The target is an Alpha-D-phosphohexomutase C-terminal domain-containing protein from Eubacteriales; the chain used here may be only one domain of it.

Target sequence: MTEVILEKKQPLSKLAEPVHIYPQVLENIRVKDKRAAREDADAQNAICQVEQKLGKEGRILVRESGTEPVMRVMVETVDPAICREYVDQVISIIIAKGHPEVL

The binder is a nanobody, a single antibody domain that reaches its target mainly through three loops, CDR1, CDR2 and CDR3. Its residues are counted straight along the chain, not by an antibody numbering scheme.

Starting design: QVQLQESGGGLVQAGGSLRLSCAASERTYIRILTGWFRQGPGKEREFAAAIFERTGLTYYADSVKGRFTISRDNDKNTVYLQMNSLKPDDTAVYYCAAVVRRLGYSYSYTDYDLYWGQGTQVTVSS

Backbone model:
Amino acid sequence: MTEVILEKKQPLSKLAEPVHIYPQVLENIRVKDKRAAREDADAQNAICQVEQKLGKEGRILVRESGTEPVMRVMVETVDPAICREYVDQVISIIIAKGHPEVL
Amino acid sequence: QVQLQESGGGLVQAGGSLRLSCAASERTYIRILTGWFRQGPGKEREFAAAIFERTGLTYYADSVKGRFTISRDNDKNTVYLQMNSLKPDDTAVYYCAAVVRRLGYSYSYTDYDLYWGQGTQVTVSS
């Protein structure tokens, strides 16, 4: 009796909470100069504002490709519409500041 | 597909005010951002103010915060820039710009487009 109870208690404690997979939106944009795009003060401010709005309930990742002149913008949070909105906000600033190769 | 028409520029004395308008003559599927940029004599074009069309959130360059206000009308096809406490350093050609996204093109590298207006001159005299 005791042996079975102990086995159940250990597995239950390790499986206590479900894993939530948040929706995400990712966009790639080709840029003339990856460093200039990453260091743009208005783009950084937009990214910071998105981070603050997401708080603990999501994240934004902005990464440059190591091999291509491409920036990647990803937002992951509870609502796919919010993901799209925040990705669009960051991308639109990058575009308006003149960083894209083609537009 | 989208044409932007600025109006409201002109000559004003320092301390005065002007209101710029940007009207879109055609609609896109989604306008994400409409903003104002300016280019002073011998300077590069710089960001001044923007409004995110879906949320109404606004963003300002430090040089214009507290003096400029960007807004939109209720039908959302005209964006305004109210410019108060104007200084000679505000002298520039002001350009309206819009960033749009086409519906149904989530995986296309050309899902976003940028449109510019022709520009309107603002001259602030001392």

All of this is computed, not measured: the structures are models, and each outcome is a prediction based on how well a model rates the interface. Whether any of these designs binds in reality is unknown.

In the starting model, the nanobody sits mostly against a helical stretch of the target running from Arg84 to Ala96. The middle of the contact is greasy. Binder Leu33 in CDR1, Phe52 in CDR2, Val99 and Leu114 in CDR3, and Phe37 in the framework share the target's Ile93, Ile95 and Ala96, with Ser92 and Gln89 alongside. Charge surrounds this patch. Binder Arg54 in CDR2 forms a salt bridge with target Glu85, and binder Arg101 in CDR3 forms one with target Asp88, although target Arg84, of like charge, is close by. Binder Tyr112 in CDR3 does both jobs, packing on Glu27, Asp88, Ile91 and Ile95 while hydrogen bonding to Arg84 and Asp88.

Each trial below changes three residues at once and is compared with the baseline, the best design so far.

## Trial 1: Thr55His, Tyr59Trp, Val99Ser

Two mutations fall in CDR2, Thr55His and Tyr59Trp, and one in CDR3, Val99Ser. The variant is expected to be a weaker binder, so the baseline stands. Thr55 packs on target Glu85, and His55 adds a hydrogen bond to it. Tyr59 only grazes Asn45 and Gln49, whereas Trp59 spreads over Ala46, Gln49, Val50, Gln89 and Ile93. Val99, however, packs on Ser92, Ile95 and Ala96, and Ser99 keeps only a hydrogen bond to Ser92. The whole pose shifts, and Leu33 and Phe52 both lose Ile93. One likely reason is that small, polar serine cannot replace valine's greasy contact.

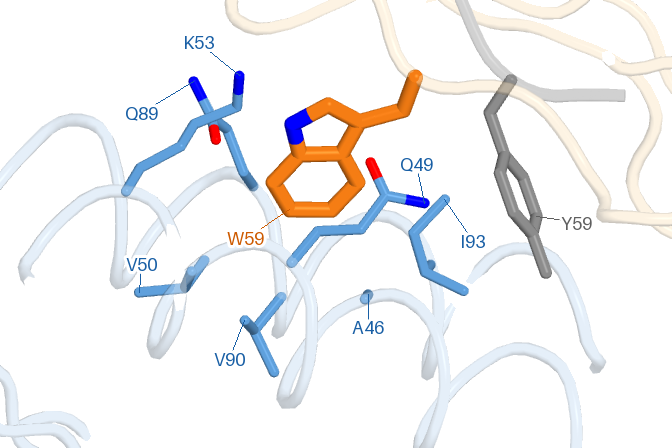
Tyr59Trp, with the old side chain in gray, the new one in orange and target residues, including Ala46, Gln49, Gln89 and Ile93, in blue. The close-ups each come from a single predicted structure, whose polar contacts are dashed; some don't hold up in repeat predictions, and the text doesn't count them.

## Trial 2: Leu57Ile, Val99Ile, Arg101His

Leu57Ile is in CDR2; Val99Ile and Arg101His are in CDR3. Together they are expected to make a much weaker binder, and the baseline is unchanged. Position 57 matters little to this comparison, since both leucine and isoleucine have only slight contact with the target. Ile99 keeps Ser92 and Ile95 but loses Ala96. The largest change is at 101, where arginine's packing on Arg84 and Asp88 and its salt bridge with Asp88 give way to a histidine with no lasting contact. Losing that charge pairing probably hurts, though the three mutations are not separated.

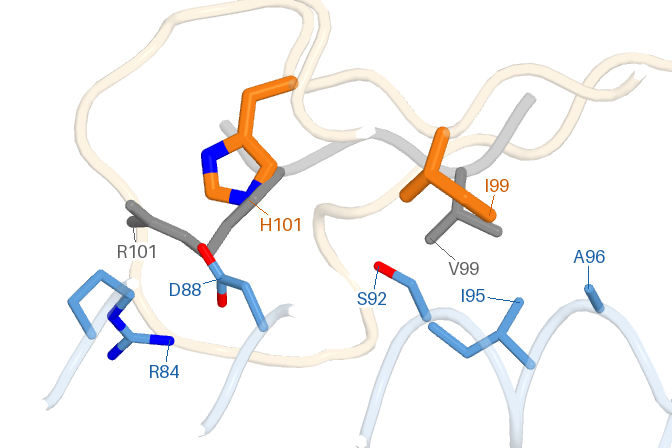
Val99Ile and Arg101His, shown with target residues Arg84, Asp88, Ser92, Ile95 and Ala96.

## Trial 3: Arg54Lys, Tyr109Pro, Tyr112Thr

Arg54Lys is in CDR2, and Tyr109Pro and Tyr112Thr are in CDR3. A much weaker binder is expected, and the baseline stays. Lys54 carries the same positive charge as arginine, yet in the model it loses both the salt bridge and the packing on Glu85. Pro109 gains some contact, packing on Asn28 and Ile29 where tyrosine merely brushed Asn28. Thr112 keeps only Ile95, giving up Glu27, Asp88, Ile91 and both hydrogen bonds. Threonine is probably too small to cover the ground that tyrosine covers.

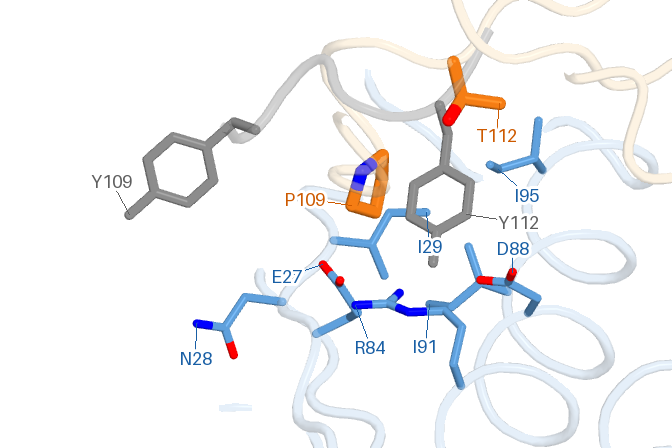
Tyr112Thr and Tyr109Pro, with target residues including Glu27, Asn28, Arg84, Asp88 and Ile95.

## Trial 4: Ile32Val, Arg54Gly, Arg101Tyr

This trial changes one residue in each loop: Ile32Val in CDR1, Arg54Gly in CDR2 and Arg101Tyr in CDR3. The result is expected to be a far weaker binder, and the baseline is kept. Ile32 packs on Asp88 and Ser92; Val32 holds only Asp88. Gly54 and Tyr101 make no lasting contact, so the salt bridges to Glu85 and Asp88 both disappear, and the pose moves. A plausible reason is that this acidic edge of the target is left without its positive partners.

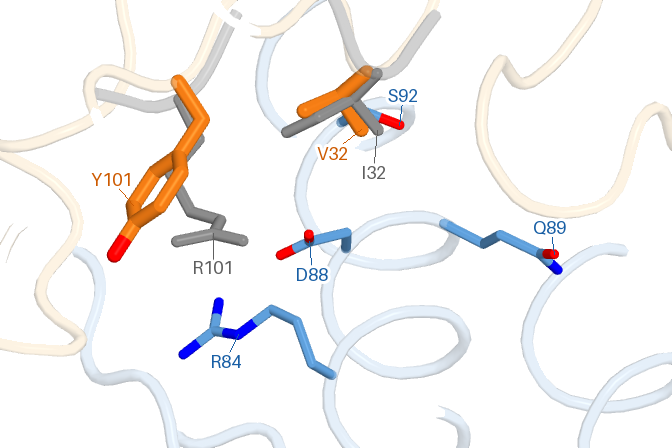
Ile32Val and Arg101Tyr, with target residues Arg84, Asp88, Gln89 and Ser92.

## Trial 5: Tyr59Lys, Arg101Ser, Leu114Asp

Tyr59Lys is in CDR2, while Arg101Ser and Leu114Asp are in CDR3. The prediction is a much weaker binder, and the baseline holds. The model cannot place this variant reliably, so there are no new contacts to compare. What is at stake is clear from the old ones: Arg101 has its salt bridge with Asp88, and Leu114 packs on Ile95. Aspartate is charged and poorly suited to a greasy neighbor like Ile95, which may be part of the problem.

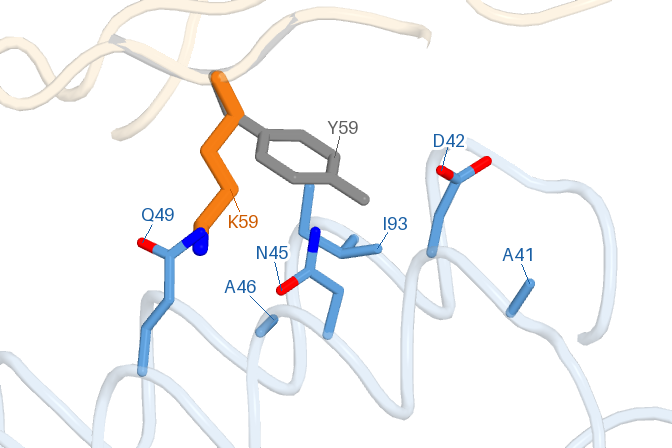
Tyr59Lys laid onto the earlier design's pose, near target residues Asp42, Asn45, Ala46, Gln49 and Ile93.

## Trial 6: Val99Arg, Asp113His, Leu114Tyr

All three mutations are in CDR3: Val99Arg, Asp113His and Leu114Tyr. This too is expected to be a far weaker binder, leaving the baseline in place. Again the model settles on no dependable arrangement. In the baseline, Val99 packs on Ser92, Ile95 and Ala96, Leu114 packs on Ile95, and Asp113 just reaches Leu103. Putting a long, charged arginine where a compact, greasy valine sits is a likely source of trouble, but the trial cannot isolate it.

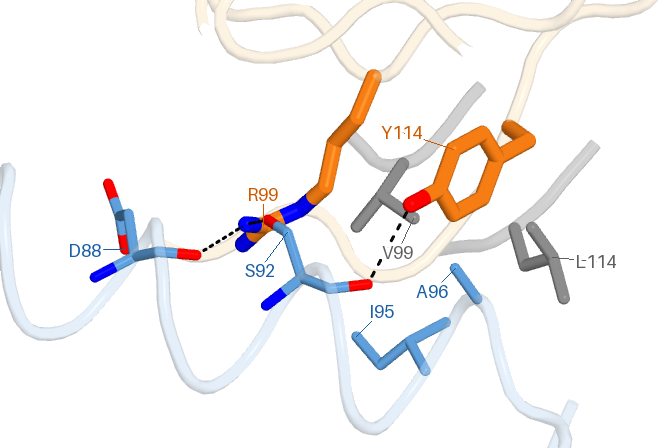
Val99Arg and Leu114Tyr, with target residues Asp88, Ser92, Ile95 and Ala96.

## Trial 7: Phe52Met, Tyr59Glu, Ser106Gly

Phe52Met and Tyr59Glu are in CDR2, and Ser106Gly is in CDR3. The variant is expected to be a much weaker binder, so nothing carries forward. Phe52 packs on Gln89 and Ile93, and Met52 keeps only Gln89. Tyr59 lightly touches Asn45 and Gln49; Glu59 instead brings a negative charge near target Asp42, which is also negative. That repulsion may contribute. Position 106 has no lasting contact before or after.

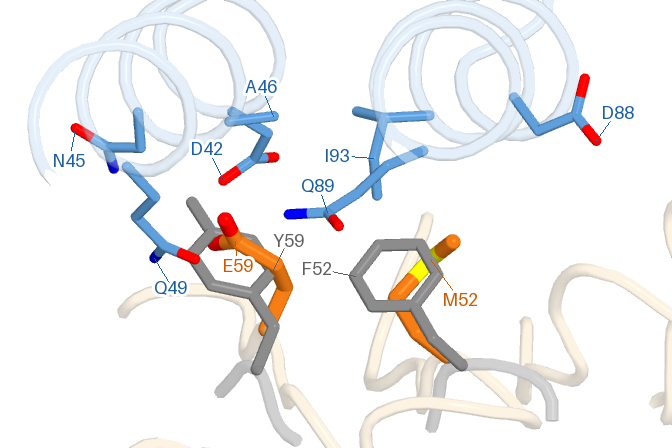
Tyr59Glu and Phe52Met, with target residues including Asp42, Asn45, Gln49, Gln89 and Ile93.

## Trial 8: Phe52Tyr, Arg101Gln, Tyr109Ala

Phe52Tyr is in CDR2; Arg101Gln and Tyr109Ala are in CDR3. Expect a much weaker binder here, with the baseline unchanged. Tyr52 looks good on its own: it keeps the packing on Gln89 and Ile93 and adds a hydrogen bond to the backbone of Gln89. Ala109 loses only a slight touch on Asn28. Gln101, by contrast, barely reaches Asp88, and Tyr112 loses its hydrogen bond to Arg84. Glutamine is polar but uncharged, so it cannot restore the salt bridge, and this probably outweighs the gain at 52.

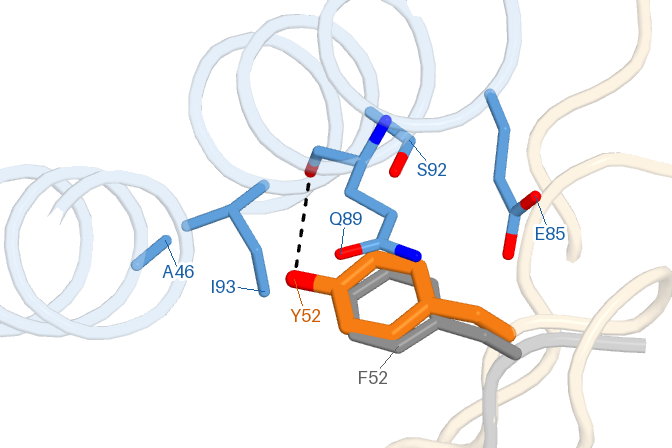
Phe52Tyr, with target residues Ala46, Glu85, Gln89, Ser92 and Ile93.

## Trial 9: Arg54Asn, Thr55Ile, Leu114Arg

CDR2 takes Arg54Asn and Thr55Ile, and CDR3 takes Leu114Arg. The combination is expected to be a far weaker binder, and the baseline remains. Arg114 still packs on Ile95 and even gains a hydrogen bond to its backbone. The losses are in CDR2, where Asn54 and Ile55 make only faint contact with Glu85 in place of the arginine's salt bridge and the packing of both residues. Uncharged asparagine cannot pair with Glu85 as arginine does, a likely part of the cost.

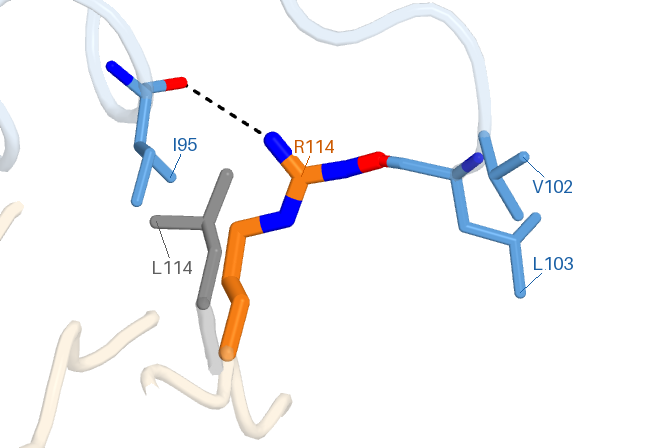
Leu114Arg, with target residues Ile95, Val102 and Leu103.

## Trial 10: Leu33Tyr, Arg101Val, Tyr112Glu

Leu33Tyr is in CDR1, with Arg101Val and Tyr112Glu in CDR3. A much weaker binder is predicted, and the baseline stays. No trustworthy pose emerges, so only the old contacts can guide us: Leu33 on Ser92 and Ile93, Arg101 paired with Asp88, and Tyr112 spanning Glu27, Asp88, Ile91 and Ile95. Glu112 would add negative charge in a neighborhood that already holds Glu27 and Asp88, so repulsion is a reasonable suspicion.

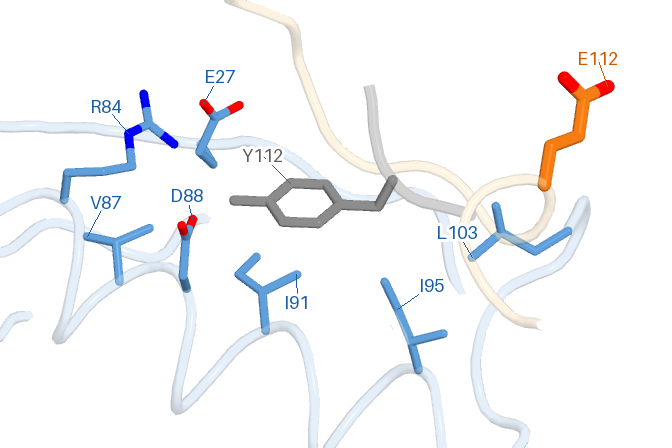
Tyr112Glu laid onto the earlier design's pose, with target residues including Glu27, Arg84, Asp88, Ile91 and Ile95.

## Trial 11: Ile32Val, Ser106Leu, Tyr109Leu

Ile32Val is in CDR1, and Ser106Leu and Tyr109Leu are in CDR3. This variant is expected to be a weaker binder, though not drastically so, and the baseline is retained. Val32 keeps isoleucine's contacts with Asp88 and Ser92. Leu106, like Ser106, has no lasting contact, and Leu109 drops tyrosine's light touch on Asn28. Tyr59 even gains packing on Ile93. These contacts do not explain the decline.

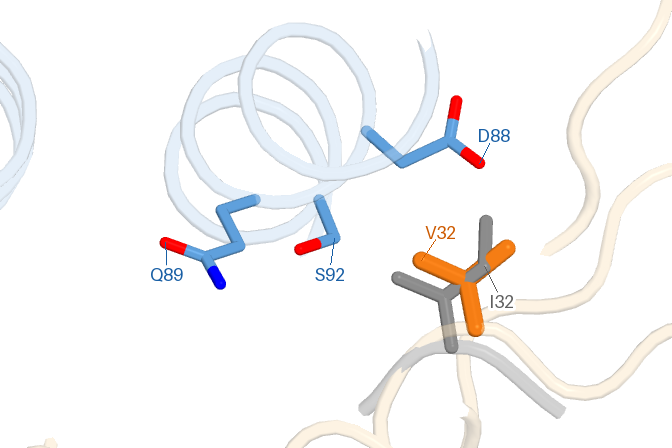
Ile32Val, with target residues Asp88, Gln89 and Ser92.

## Trial 12: Ile32Leu, Phe52Ile, Glu53Ile

Ile32Leu is in CDR1; Phe52Ile and Glu53Ile are in CDR2. The variant is expected to be a stronger binder, and all three mutations enter the baseline. Leu32 packs on Asp88 and Ser92 just as isoleucine does, and Ile52 keeps Phe52's hold on Gln89 and Ile93. Position 53 has no lasting contact in either design. The gains are nearby: Leu33 adds Ala96, framework Phe47 adds Lys97, and Tyr59 adds Ile93, while Thr55 loses its packing on Glu85. The added greasy contact may help, but credit belongs to the trio.

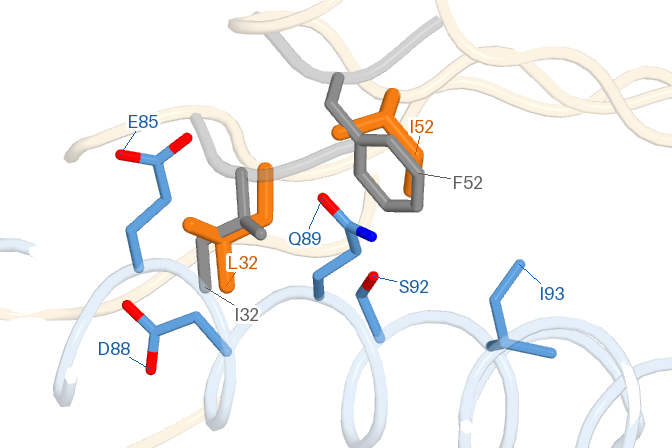
Phe52Ile and Ile32Leu, with target residues Glu85, Asp88, Gln89, Ser92 and Ile93.

## Trial 13: Leu57Gln, Tyr112Asp, Asp113Tyr

Leu57Gln is in CDR2, and Tyr112Asp and Asp113Tyr are in CDR3. Against the new baseline, this is expected to be a much weaker binder and is set aside. The variant has no reliable pose. In the baseline, Leu57 packs on Gln49, Tyr112 has its broad set of contacts, and Asp113 only skims Leu103. Asp112 is smaller than tyrosine and negatively charged, a doubtful match for a site bordered by Glu27 and Asp88.

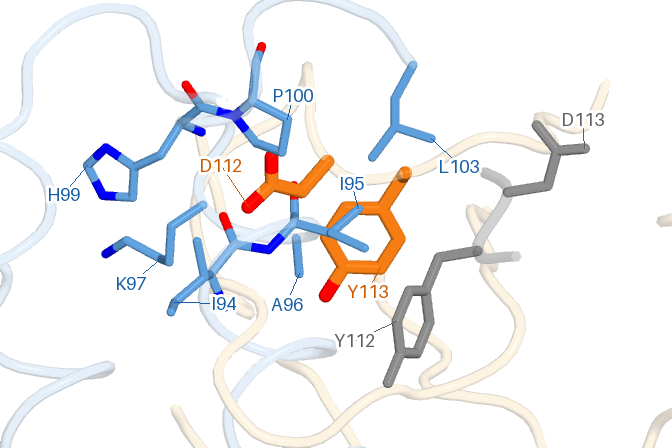
Tyr112Asp and Asp113Tyr laid onto the earlier design's pose, with target residues including Ile95, Ala96, Lys97 and Leu103.

## Trial 14: Leu32Arg, Leu33Ser, Tyr112Leu

CDR1 receives Leu32Arg and Leu33Ser, and CDR3 receives Tyr112Leu. The prediction is a far weaker binder, with no change to the baseline. Once more the modelled complex is not dependable. The baseline has Leu33 packed on Ser92, Ile93 and Ala96, and small, polar Ser33 is a poor substitute there. Leu112 is greasy enough for Ile91 and Ile95, but its side chain cannot hydrogen bond to Arg84 or Asp88. Which change matters most is unresolved.

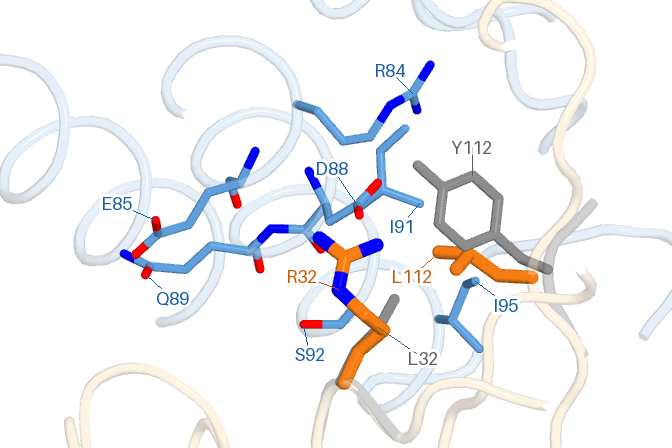
Tyr112Leu and Leu32Arg laid onto the earlier design's pose, with target residues including Arg84, Asp88, Ile91, Ser92 and Ile95.

## Trial 15: Leu32Ile, Arg54Tyr, Leu114Tyr

One mutation falls in each loop: Leu32Ile in CDR1, Arg54Tyr in CDR2 and Leu114Tyr in CDR3. The variant is expected to be a much weaker binder, and the baseline stays put. Ile32 keeps Asp88 but loses Ser92. Tyr54 turns from Glu85 to Asp88, and Tyr114 trades Ile95 for Val102 and Leu103. The pose shifts, bringing some new contacts but costing Leu33 its packing on Ile93 and Phe47 its packing on Lys97. Neutral tyrosine cannot replace the salt bridge to Glu85, which may be one reason.

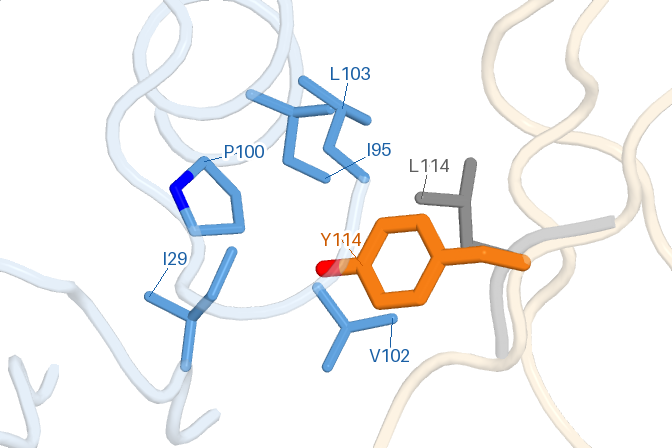
Leu114Tyr, with the old binder laid onto the new pose, near target residues Ile29, Ile95, Pro100, Val102 and Leu103.

## Trial 16: Arg54Tyr, Tyr112Arg, Asp113Tyr

Arg54Tyr is in CDR2; Tyr112Arg and Asp113Tyr are in CDR3. Here again a far weaker binder is expected, and the baseline does not move. Arg112 looks promising, with salt bridges to Glu27 and Asp88 and packing on Ile91 and Ile95, but the hydrogen bond to Arg84 is gone. Tyr54 still packs on Glu85 without the salt bridge, Tyr113 makes no lasting contact, and Leu32 loses Ser92. The lost charge pair at 54 may count, but the contacts only partly explain so large a drop.

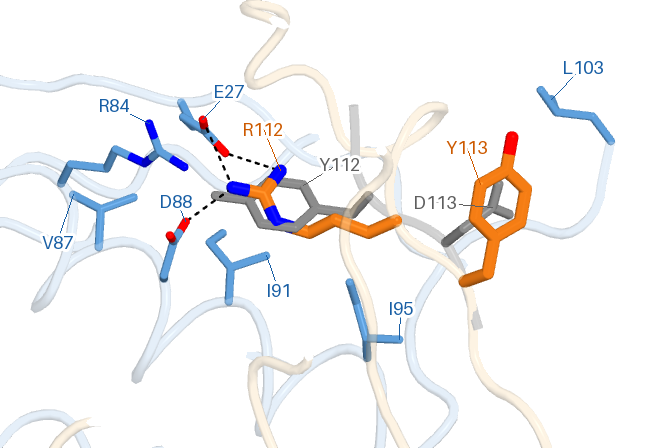
Tyr112Arg and Asp113Tyr, with target residues including Glu27, Arg84, Asp88, Ile91 and Ile95.

## Trial 17: Tyr59Pro, Tyr107Phe, Thr110Asn

Tyr59Pro is in CDR2, and Tyr107Phe and Thr110Asn are in CDR3. Together they are expected to give a stronger binder, and all three join the baseline. Pro59 keeps tyrosine's packing on Asp42 and Ile93 but leaves Asn45. Position 107 loses a backbone hydrogen bond to Arg84, and position 110 loses its packing on the same residue. In return, Thr55 gains a hydrogen bond to Gln89, and Leu57 packs on Ala46. With gains and losses so evenly mixed, the contacts do not settle why the prediction improves.

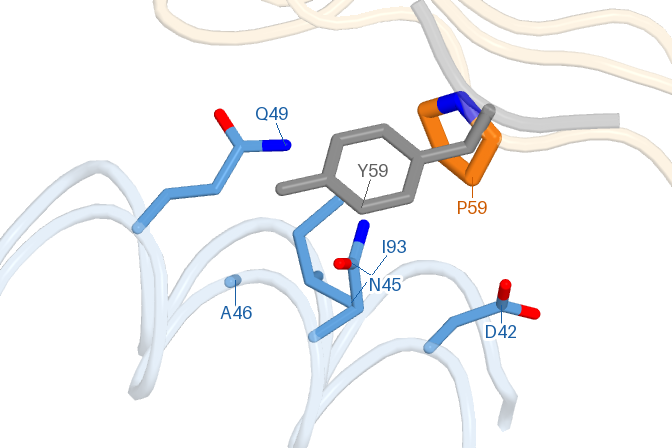
Tyr59Pro, with target residues Asp42, Asn45, Ala46, Gln49 and Ile93.

## Trial 18: Ile52His, Tyr105Leu, Phe107Tyr

Ile52His is in CDR2; Tyr105Leu and Phe107Tyr are in CDR3, the last restoring the starting residue. This is expected to be a much weaker binder, and the baseline stays as it is. His52 keeps Gln89 but loses Ile93, and Leu57 loses Ala46. Positions 105 and 107 have no lasting contact before or after. A polar histidine probably suits the greasy Ile93 less well than isoleucine does, making 52 the leading suspect, though not a proven one.

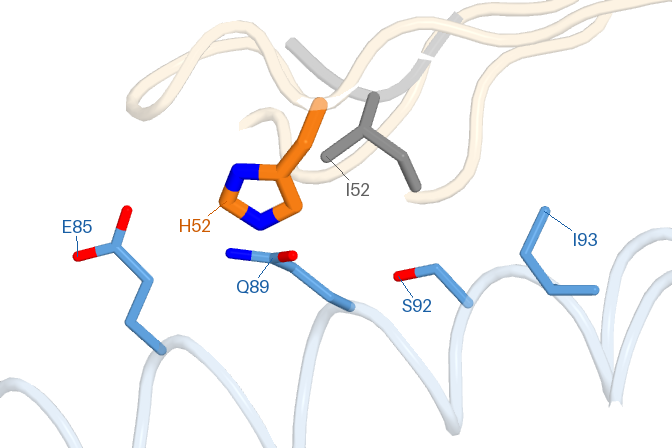
Ile52His, with target residues Glu85, Gln89, Ser92 and Ile93.

## The final design and what this target wants

The best design is the one from trial 17, carrying Ile32Leu, Phe52Ile, Glu53Ile, Tyr59Pro, Tyr107Phe and Thr110Asn. It is expected to be a much stronger binder than the starting design, and its modelled interface is confident.

Final design: QVQLQESGGGLVQAGGSLRLSCAASERTYIRLLTGWFRQGPGKEREFAAAIIIRTGLTPYADSVKGRFTISRDNDKNTVYLQMNSLKPDDTAVYYCAAVVRRLGYSFSYNDYDLYWGQGTQVTVSS

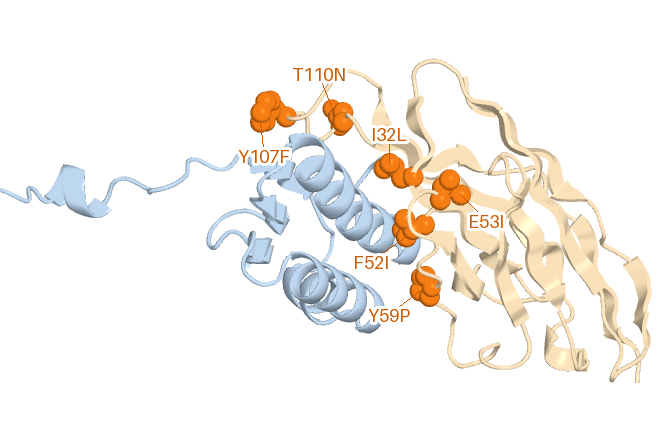
The whole final complex, with the target in pale blue, the binder in pale orange and the side chains that differ from the start as orange spheres.

The predictions favor a greasy center with well-placed charge around it. At binder positions 33, 52, 99 and 114, they favor compact, nonpolar side chains against the target's Ile93, Ile95 and Ala96: leucine, isoleucine, valine and leucine in the final design. Polar or charged replacements there all appear in weaker variants, but so do some nonpolar ones, such as Val99Ile and Phe52Met, so shape may matter as well as greasiness. Leucine at 32 belongs to an improved trio, though its own share is unknown.

On the charged side, the predictions favor arginine at 54 for Glu85 and arginine at 101 for Asp88. Every replacement tried at either position loses its salt bridge or leaves no reliable pose, and every such variant is predicted to be far weaker. Lysine at 54 fares no better, so positive charge alone may not be enough. Tyrosine at 112 also looks worth keeping, because it combines greasy packing with hydrogen bonds to Arg84 and Asp88. All five replacements come with large predicted losses, even arginine with its new salt bridges. Since other mutations always came along, none of these positions is proven decisive alone.

The edge of CDR2 is subtler. At 59, proline belongs to an improved trio, while tryptophan, lysine and glutamate all sit in weaker ones; a negative charge near Asp42 looks especially unwise. Leucine at 57 and threonine at 55 make useful contacts in the final model, and no replacement tried at either is in an improved variant.

The broader lesson is that a new contact is not automatically a gain. Several variants add packing, a hydrogen bond or a salt bridge and are still predicted to be weaker. For this target, the predictions favor protecting the two arginines, Tyr112 and the greasy center first, then adjusting the residues around them.